# Designing a minibinder for Smu12A

This site on Smu12A, a protein from Actinomycetota, poses a mixed chemical problem: nonpolar side chains and backbone groups lie among charged residues, and a binder must replace the water it displaces with suitable partners.

Target: MRQHHSGQDRRGGWQQAQQPDAGDAADWFAGRLPEGWFAGDPSVTVDREEIVVIGRLPEPENPETAARASGRVARFREETRSERMHIADEAEARYGRKVAWGLAVGESERILFTHLAVPVMTRLKQPERQVLDTLVDAGVARSRSDALAWSVRLVGEHAEEWLAKLRDAMTAVDDLRAEGPQL

Starting 93-residue binder: QEELTEEELKKFYESVEKSLEKMSGLPAKEVIEALEKLEKEVEELKKKYGADENPSLKWVERKLKELKEEAKELEDEDDDEIVLAPLKWEWRN

Co-folded model of the target and the binder:
């Protein structure tokens, strides 16, 4: 039997083997972004597919209406489009990821200019295919692919309670590790 | 040699999106063959425009290679059809 590192690497590490390291991305963007775009450093989040850069526009002198704020967002998006595309090309070359841009508005709201959806491949047995086909037949989704994405979003909406319980359990594990063994 | 414009790149992305949508429901072997065809199309585009180092084209190549490897991992299973989640590359804005 031939031993091939590339074969094992493709199976066991395929999510990571094809991606450049991006641990310094926040620092790179902090140095690369034109001064004056954002108040302070932007939030830079990296996953396997994307780098998401969320900045905050400088605050206006006076409180502004939602319509005026929306106009400022649209102006920023249009005026920076060419340079954002150049920066995104550089980041793509450096980190192998698409860049999504956005603005933080108010206390907790975010406006993303673009959304990246990447394909995910799987195999479904008949019961799962039947669920997707029912969603398509009912007009909820346009295709099996759309139905799959819709189903994942639905699961995500209902997973928060379980994730909170998981976080609590992880905290308990961390506390136990900090105490050490009692022999 | 012509320059690869934003409009040409957008058309290419839209073509790739449509091709990937058509792959949903196909056997893994047919998906692999279709992905190889798309890989050749990327190479032809790079050659036509002298764009071997274009980040967007390299990104597409990497994603196609990843999908092909994923499809090969599924090839050994009987008769089940491949399902792809939708691809959307909102044009760079």
């Amino acid at each position: 039997m031939r031993q091939h590192h590339s074969g094992q690497d493709r199976r066991g590490g395929w999510q990571q083997a094809q991606q450049p390291d991006a641990g310094d991305a926040a620092d790179w963007f902090a140095g690369r972004l034109p001064e004056g775009w954002f108040a302070g450093d932007p939030s830079v989040t990296v996953d396997r597919e994307e780098i998401v850069v969320i900045g905050r526009l400088p605050e206006p002198e006076n409180p502004e209406t939602a319509a005026r704020a929306s106009g400022r967002v649209a102006r920023f998006r249009e005026e920076t489009r060419s340079e954002r595309m150049h920066i995104a090309d550089e980041a793509e070359a450096r980190y192998g990821r698409k860049v999504a841009w956005g603005l933080a508005v108010g206390e907790s709201e975010r406006i993303l200019f673009t959304h990246l959806a990447v394909p995910v491949m799987t195999r479904l047995k008949q019961p799962e295919r039947q669920v997707l086909d029912t969603l398509v037949d009912a007009g909820v989704a346009r295709s099996r692919s759309d139905a799959l994405a819709w189903s994942v979003r639905l699961v995500g909406e209902h997973a928060e309670e379980w994730l909170a319980k998981l976080r609590d359990a992880m905290t308990a594990v961390d506390d136990l590790r900090a105490e050490g063994p009692q022999l | 040699q012509e320059e690869l414009t934003e409009e040409e790149l957008k058309k290419f992305y839209e073509s790739v999106e449509k091709s990937l949508e058509k792959m949903s429901g196909l056997p893994a072997k047919e998906v692999i063959e279709a992905l190889e065809k798309l890989e050749k199309e990327v190479e032809e585009l790079k050659k036509k425009y002298g764009a071997d180092e274009n980040p967007s084209l390299k990104w597409v190549e990497r994603k196609l290679k990843e999908l092909k490897e994923e499809a090969k991992e599924l090839e050994d299973e009987d008769d089940d059809e491949i399902v792809l989640a939708p691809l959307k590359w909102e044009w760079r804005n």

All structures and outcomes here are a model's predictions, unverified by measurement. Each variant is made from, and compared with, the running best. Edited residues are the binder's, and their contact partners are the target's.

## Glu90 to Asn

Problem: Glu90, in the binder's tail loop, rests against Thr114 and His115 and hydrogen-bonds to the latter's backbone. Is the Asn variant a stronger binder?

Solution: No, it is predicted to bind about as well and is set aside. Its placement is uncertain, so contacts offer no explanation.

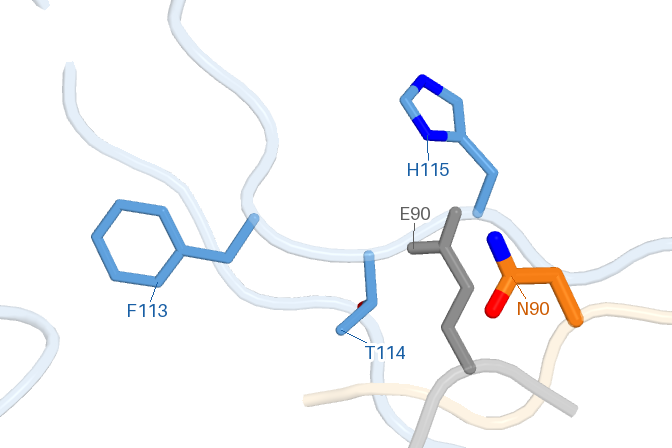
Glu90 to Asn near Thr114 and His115, with the old side chain gray, the new orange and target residues blue. Throughout, dashed lines are the polar contacts of just the one model drawn; the text counts only contacts that most of the models share.

## Lys63 to His, Glu70 to Tyr

Problem: In helix 3, Lys63 forms a salt bridge with Glu49, while Glu70 touches Trp14 and Met121. What's the binding outcome of these edits?

Solution: No meaningful shift is predicted, and neither is kept. The model cannot place this variant reliably.

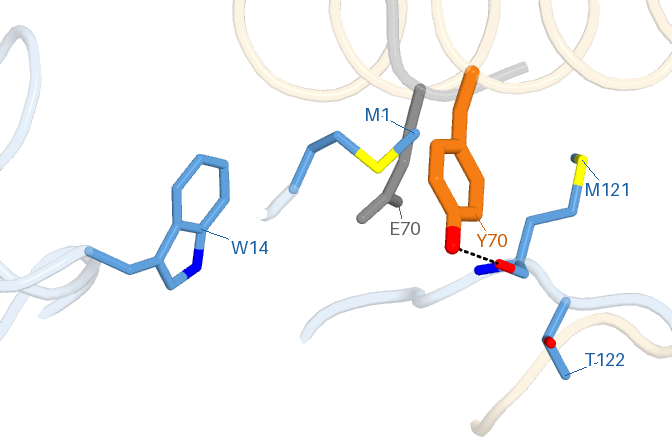
Glu70 to Tyr, with Trp14 and Met121.

## Val83 to Ile, Glu90 to Asp, Asn93 to Asp

Problem: In the tail, Val83 pairs backbones with Thr122 and touches Leu124, Glu90 contacts Thr114 and His115, and Asn93's backbone hydrogen-bonds to Arg77 and Arg84. How do the edits change affinity?

Solution: They probably raise it, the model predicts, and all are kept. Ile83 also reaches Arg144, Asp90 adds hydrogen bonds to His115, and Asp93 forms salt bridges with Arg77, Arg81 and Arg84. Charge pairing plausibly helps, though no edit is isolated.

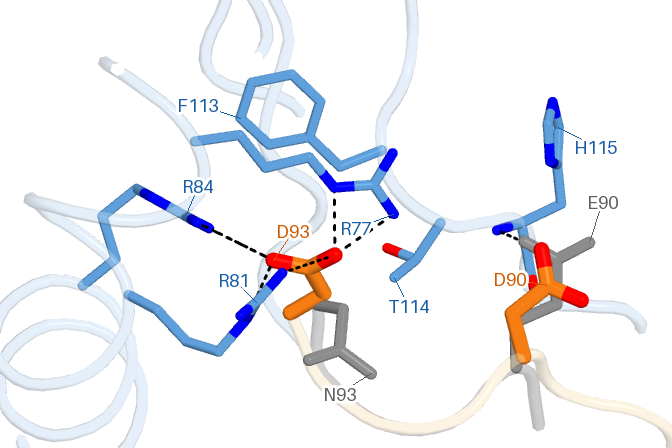
Asn93 to Asp and Glu90 to Asp, with Arg77, Arg81, Arg84 and His115.

## Pro86 to Ile, Lys88 to Ser

Problem: The tail's Pro86 grazes Ala117, Pro119 and Ser145, and Lys88 pairs backbones with Ala117. Is this variant a stronger binder?

Solution: No, it is predicted to be weaker and is dropped. Its pose is uncertain, but losing proline's rigidity may loosen the tail.

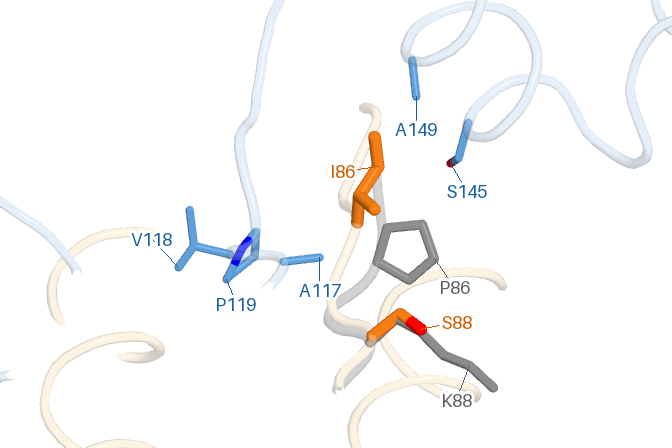
Pro86 to Ile and Lys88 to Ser, with Ala117, Pro119 and Ser145.

## Ala85 to Thr

Problem: The tail's Ala85 pairs backbones with Val120. What's the binding outcome of Thr here?

Solution: A large predicted improvement, carried forward. Thr85 retains the pairing and adds a side-chain hydrogen bond to Val120's backbone, which likely anchors the tail. The binder's Tyr13, Ser56 and Trp59 also gain contacts.

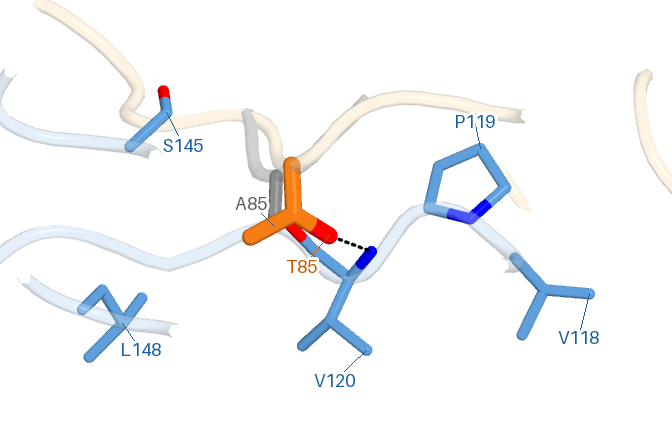
Ala85 to Thr, with Val120 and its neighbors.

## Glu73 to Asp, Glu75 to Asp, Leu84 to Ile

Problem: In helix 3, Glu73 has no lasting contact and Glu75 brushes Arg123. The tail's Leu84 touches Pro119 and Met121, its backbone bonding to Ser145. How do the edits change affinity?

Solution: They probably leave predicted affinity unchanged, and none is kept. Neither aspartate engages the target. Ile84 loses Pro119 while the binder's Thr85 gains Leu148, perhaps an even trade.

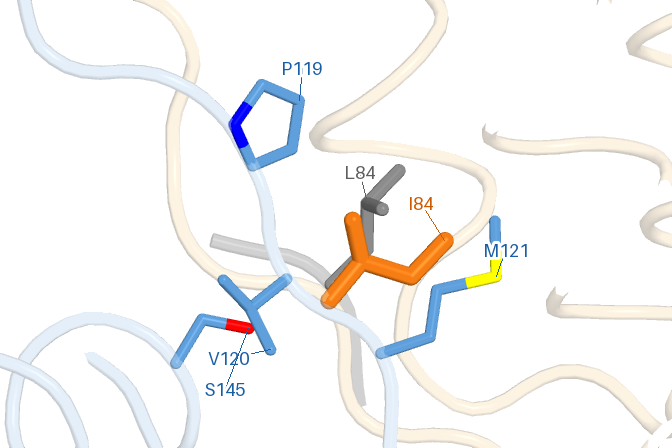
Leu84 to Ile, with Pro119, Met121 and Ser145.

## Leu20 to Met, Ala71 to Met, Leu74 to Phe

Problem: Leu20 in helix 1 skims Pro119. In helix 3, Ala71 and Leu74 touch Met121; Leu74 also meets Thr122, and its backbone bonds to Arg123. Is this variant a stronger binder?

Solution: No, it is modelled as weaker and discarded. Met20 and Met71 lie against Pro119 and Met121 respectively, and Phe74 touches Arg123 without the hydrogen bond. The binder's Trp59 loses Glu49 and Arg97, suggesting that added bulk shifts helix 3.

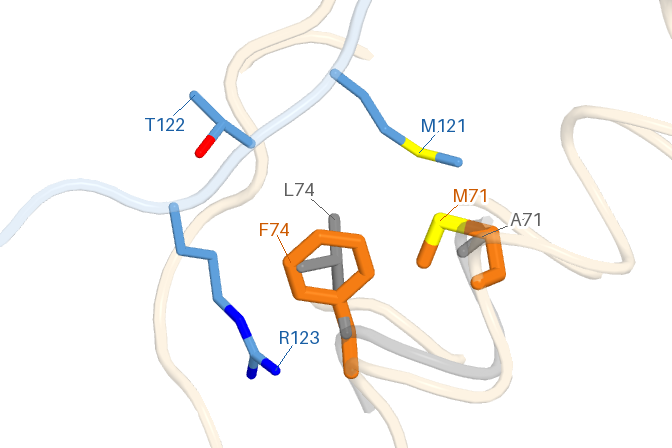
Leu74 to Phe and Ala71 to Met, with Met121, Thr122 and Arg123.

## Asp78 to Gly

Problem: Asp78, in the loop after helix 3, makes no steady contact. What's the binding outcome of Gly here?

Solution: A predicted improvement, which is kept. Gly78's backbone hydrogen-bonds to Arg123, and the binder's Ser56 gains a bond to Glu92. Glycine's flexibility probably lets the loop turn toward the arginine.

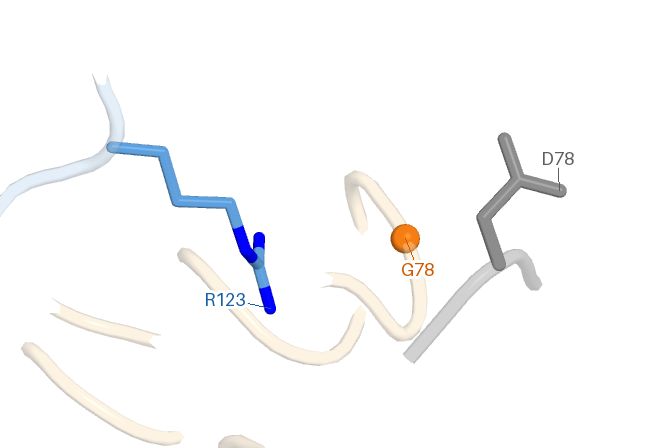
Asp78 to Gly near Arg123, with the old binder laid onto the new pose.

## Glu6 to Pro, Glu66 to Asp, Ala71 to Arg

Problem: Glu6 in helix 1 has no persistent partner. In helix 3, Glu66 sits near the like-charged Glu49, and Ala71 touches Met121. How do the edits change affinity?

Solution: They probably lower it sharply, by the model's prediction, and are dropped. Pro6 contacts nothing steadily, Asp66 pairs with Arg48 but stays near Glu49, and Arg71 still touches Met121. As with Met71, crowding is possible, but blame cannot be assigned.

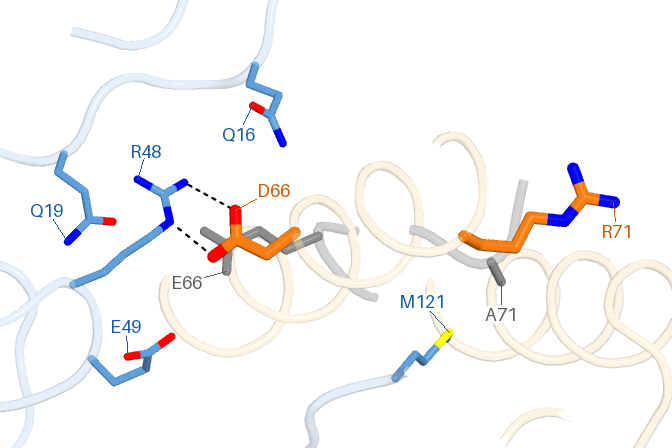
Glu66 to Asp and Ala71 to Arg, with Arg48, Glu49 and Met121.

## Glu6 to Asn, Asp79 to Asn

Problem: Glu6 still lacks a partner, and the loop residue Asp79 just brushes Arg123. Is this variant a stronger binder?

Solution: No, it is predicted to be weaker and is not kept. Neither asparagine gains contacts. The binder's Ile83 loses Arg144, and its Lys63 nears the like-charged Arg48. Removing negative charges may weaken attraction to this arginine-rich site.

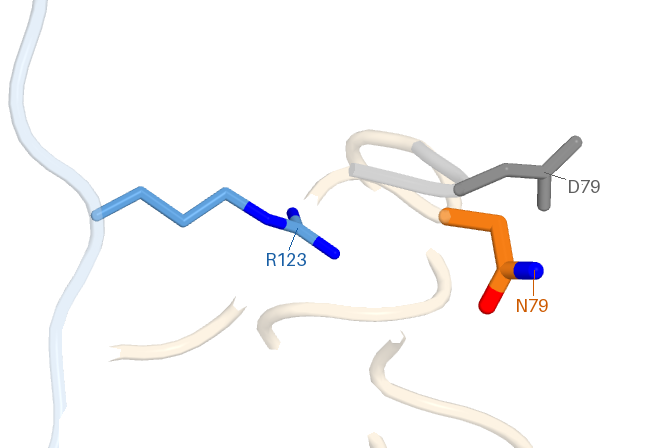
Asp79 to Asn, with Arg123.

## Glu81 to Pro

Problem: Glu81, in the same loop, grazes Arg123. What's the binding outcome of Pro here?

Solution: No meaningful shift is computed, so Glu81 stays. Proline grazes Arg123 too, and although the binder's Leu74 loses Thr122, this position seems to contribute little.

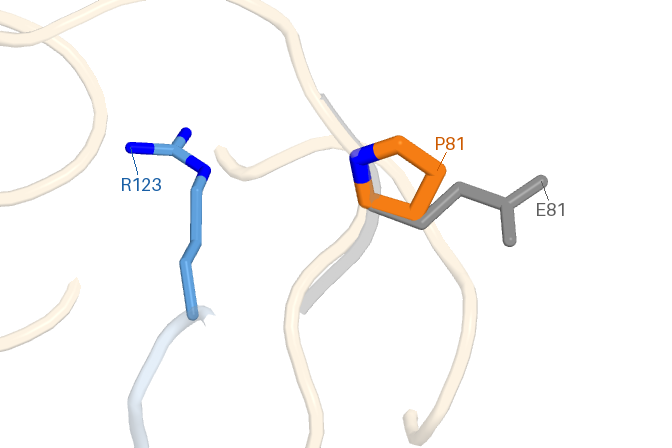
Glu81 to Pro, with Arg123.

## Leu84 to Met, Trp89 to Tyr

Problem: In the tail, Leu84 lies against Pro119 and Met121, and Trp89 against Lys98 and Leu116. How do the edits change affinity?

Solution: They probably raise predicted affinity, and both are kept. Each retains its partners, while the binder's Asp90 loses a hydrogen bond to His115. The contacts do not explain the gain.

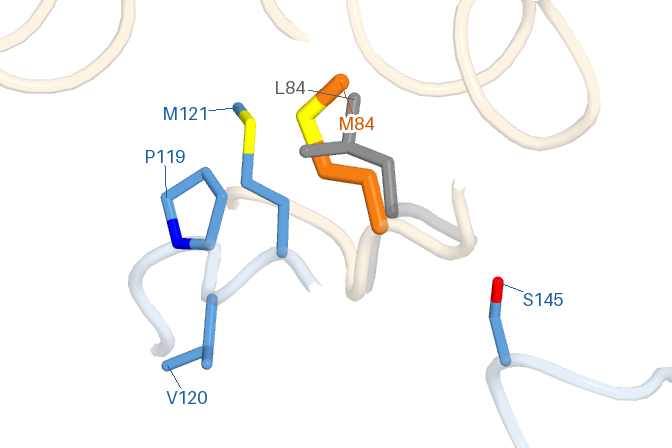
Leu84 to Met, with Pro119, Met121 and Ser145.

## Met84 to Phe

Problem: Met84 touches Pro119 and Met121, and its backbone bonds to Ser145. Is the Phe variant a stronger binder?

Solution: No, it is predicted to be far weaker, so Met84 stays. Phe84 loses Pro119, and the binder's Asp80 loses its backbone bond to Arg123. Ile84 also lost Pro119 without an overall penalty, so the rigid ring's bulk is the likelier cause.

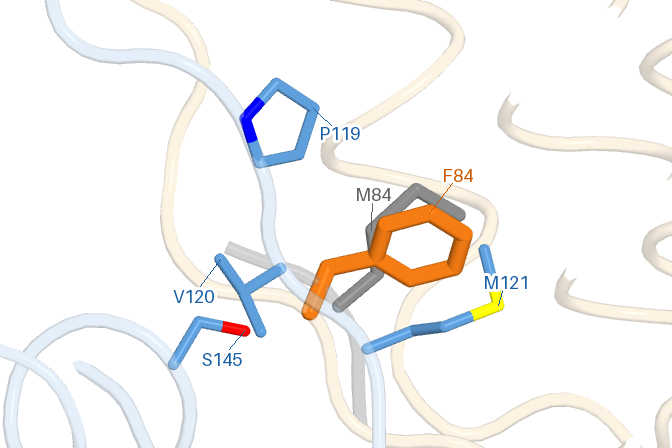
Met84 to Phe, with Pro119, Met121 and Ser145.

## Ser24 to Asp, Lys63 to Leu, Ile83 to Met

Problem: The loop residue Ser24 hydrogen-bonds to Ser145, Lys63 pairs with Glu49, and Ile83 touches Leu124, Arg144 and Ser145. What's the binding outcome of these edits?

Solution: A predicted improvement, with all carried forward. Asp24 and Leu63 give up those polar contacts, while Met83 additionally reaches Leu132 and Leu148. Deeper nonpolar packing may outweigh the losses, though the edits are not separated.

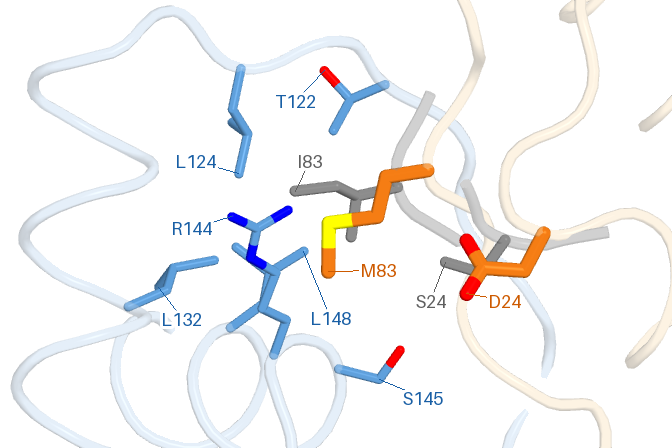
Ile83 to Met and Ser24 to Asp, with Leu124, Leu132, Ser145 and Leu148.

## Leu20 to Gly

Problem: Leu20 in helix 1 only skims Pro119. How does Gly change affinity?

Solution: It probably leaves predicted affinity unchanged, and Leu20 stays. Gly20 loses the contact, which apparently matters little.

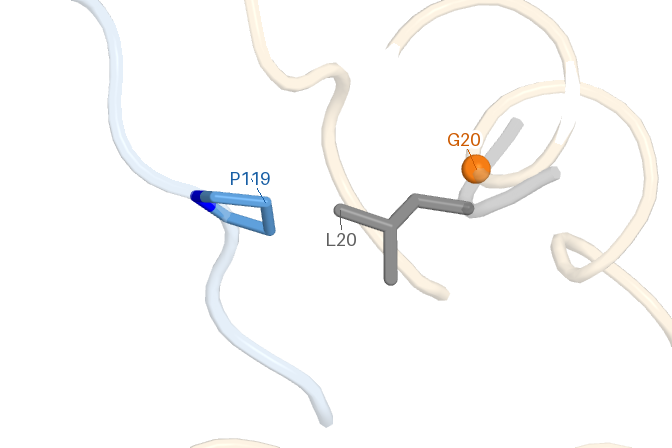
Leu20 to Gly, with Pro119.

## What this target wants

The overall best is the variant that introduces Asp24, Leu63 and Met83. It is predicted to bind far better than the start, with a confidently modelled interface.

Final binder: QEELTEEELKKFYESVEKSLEKMDGLPAKEVIEALEKLEKEVEELKKKYGADENPSLKWVERLLKELKEEAKELEDEGDDEIMMTPLKYDWRD

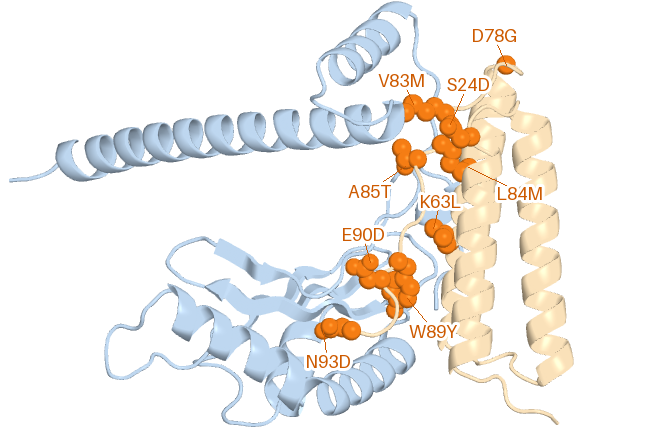
The final complex, with the target pale blue, the binder pale orange and changed side chains as orange spheres.

The predictions favor a tail that pairs backbones with the target from His115 to Thr122, through binder positions 83, 85, 88 and 90. The clearest single-edit gains come from a small hydroxyl-bearing side chain at 85 and glycine at 78. Combined edits support flexible nonpolar methionines at 83 and 84, tyrosine at 89, and aspartates at 90 and 93, the last facing the target's arginine cluster. In helix 3, Trp59 covers the target's Lys98 and Leu116, while Leu67, Ala71 and Leu74 cover its Met121.

The predictions disfavor phenylalanine at binder position 84. Less certainly, because the edits came in groups, they argue against enlarging 71 or 74, replacing Pro86 and Lys88 together, and removing the acids at 6 and 79.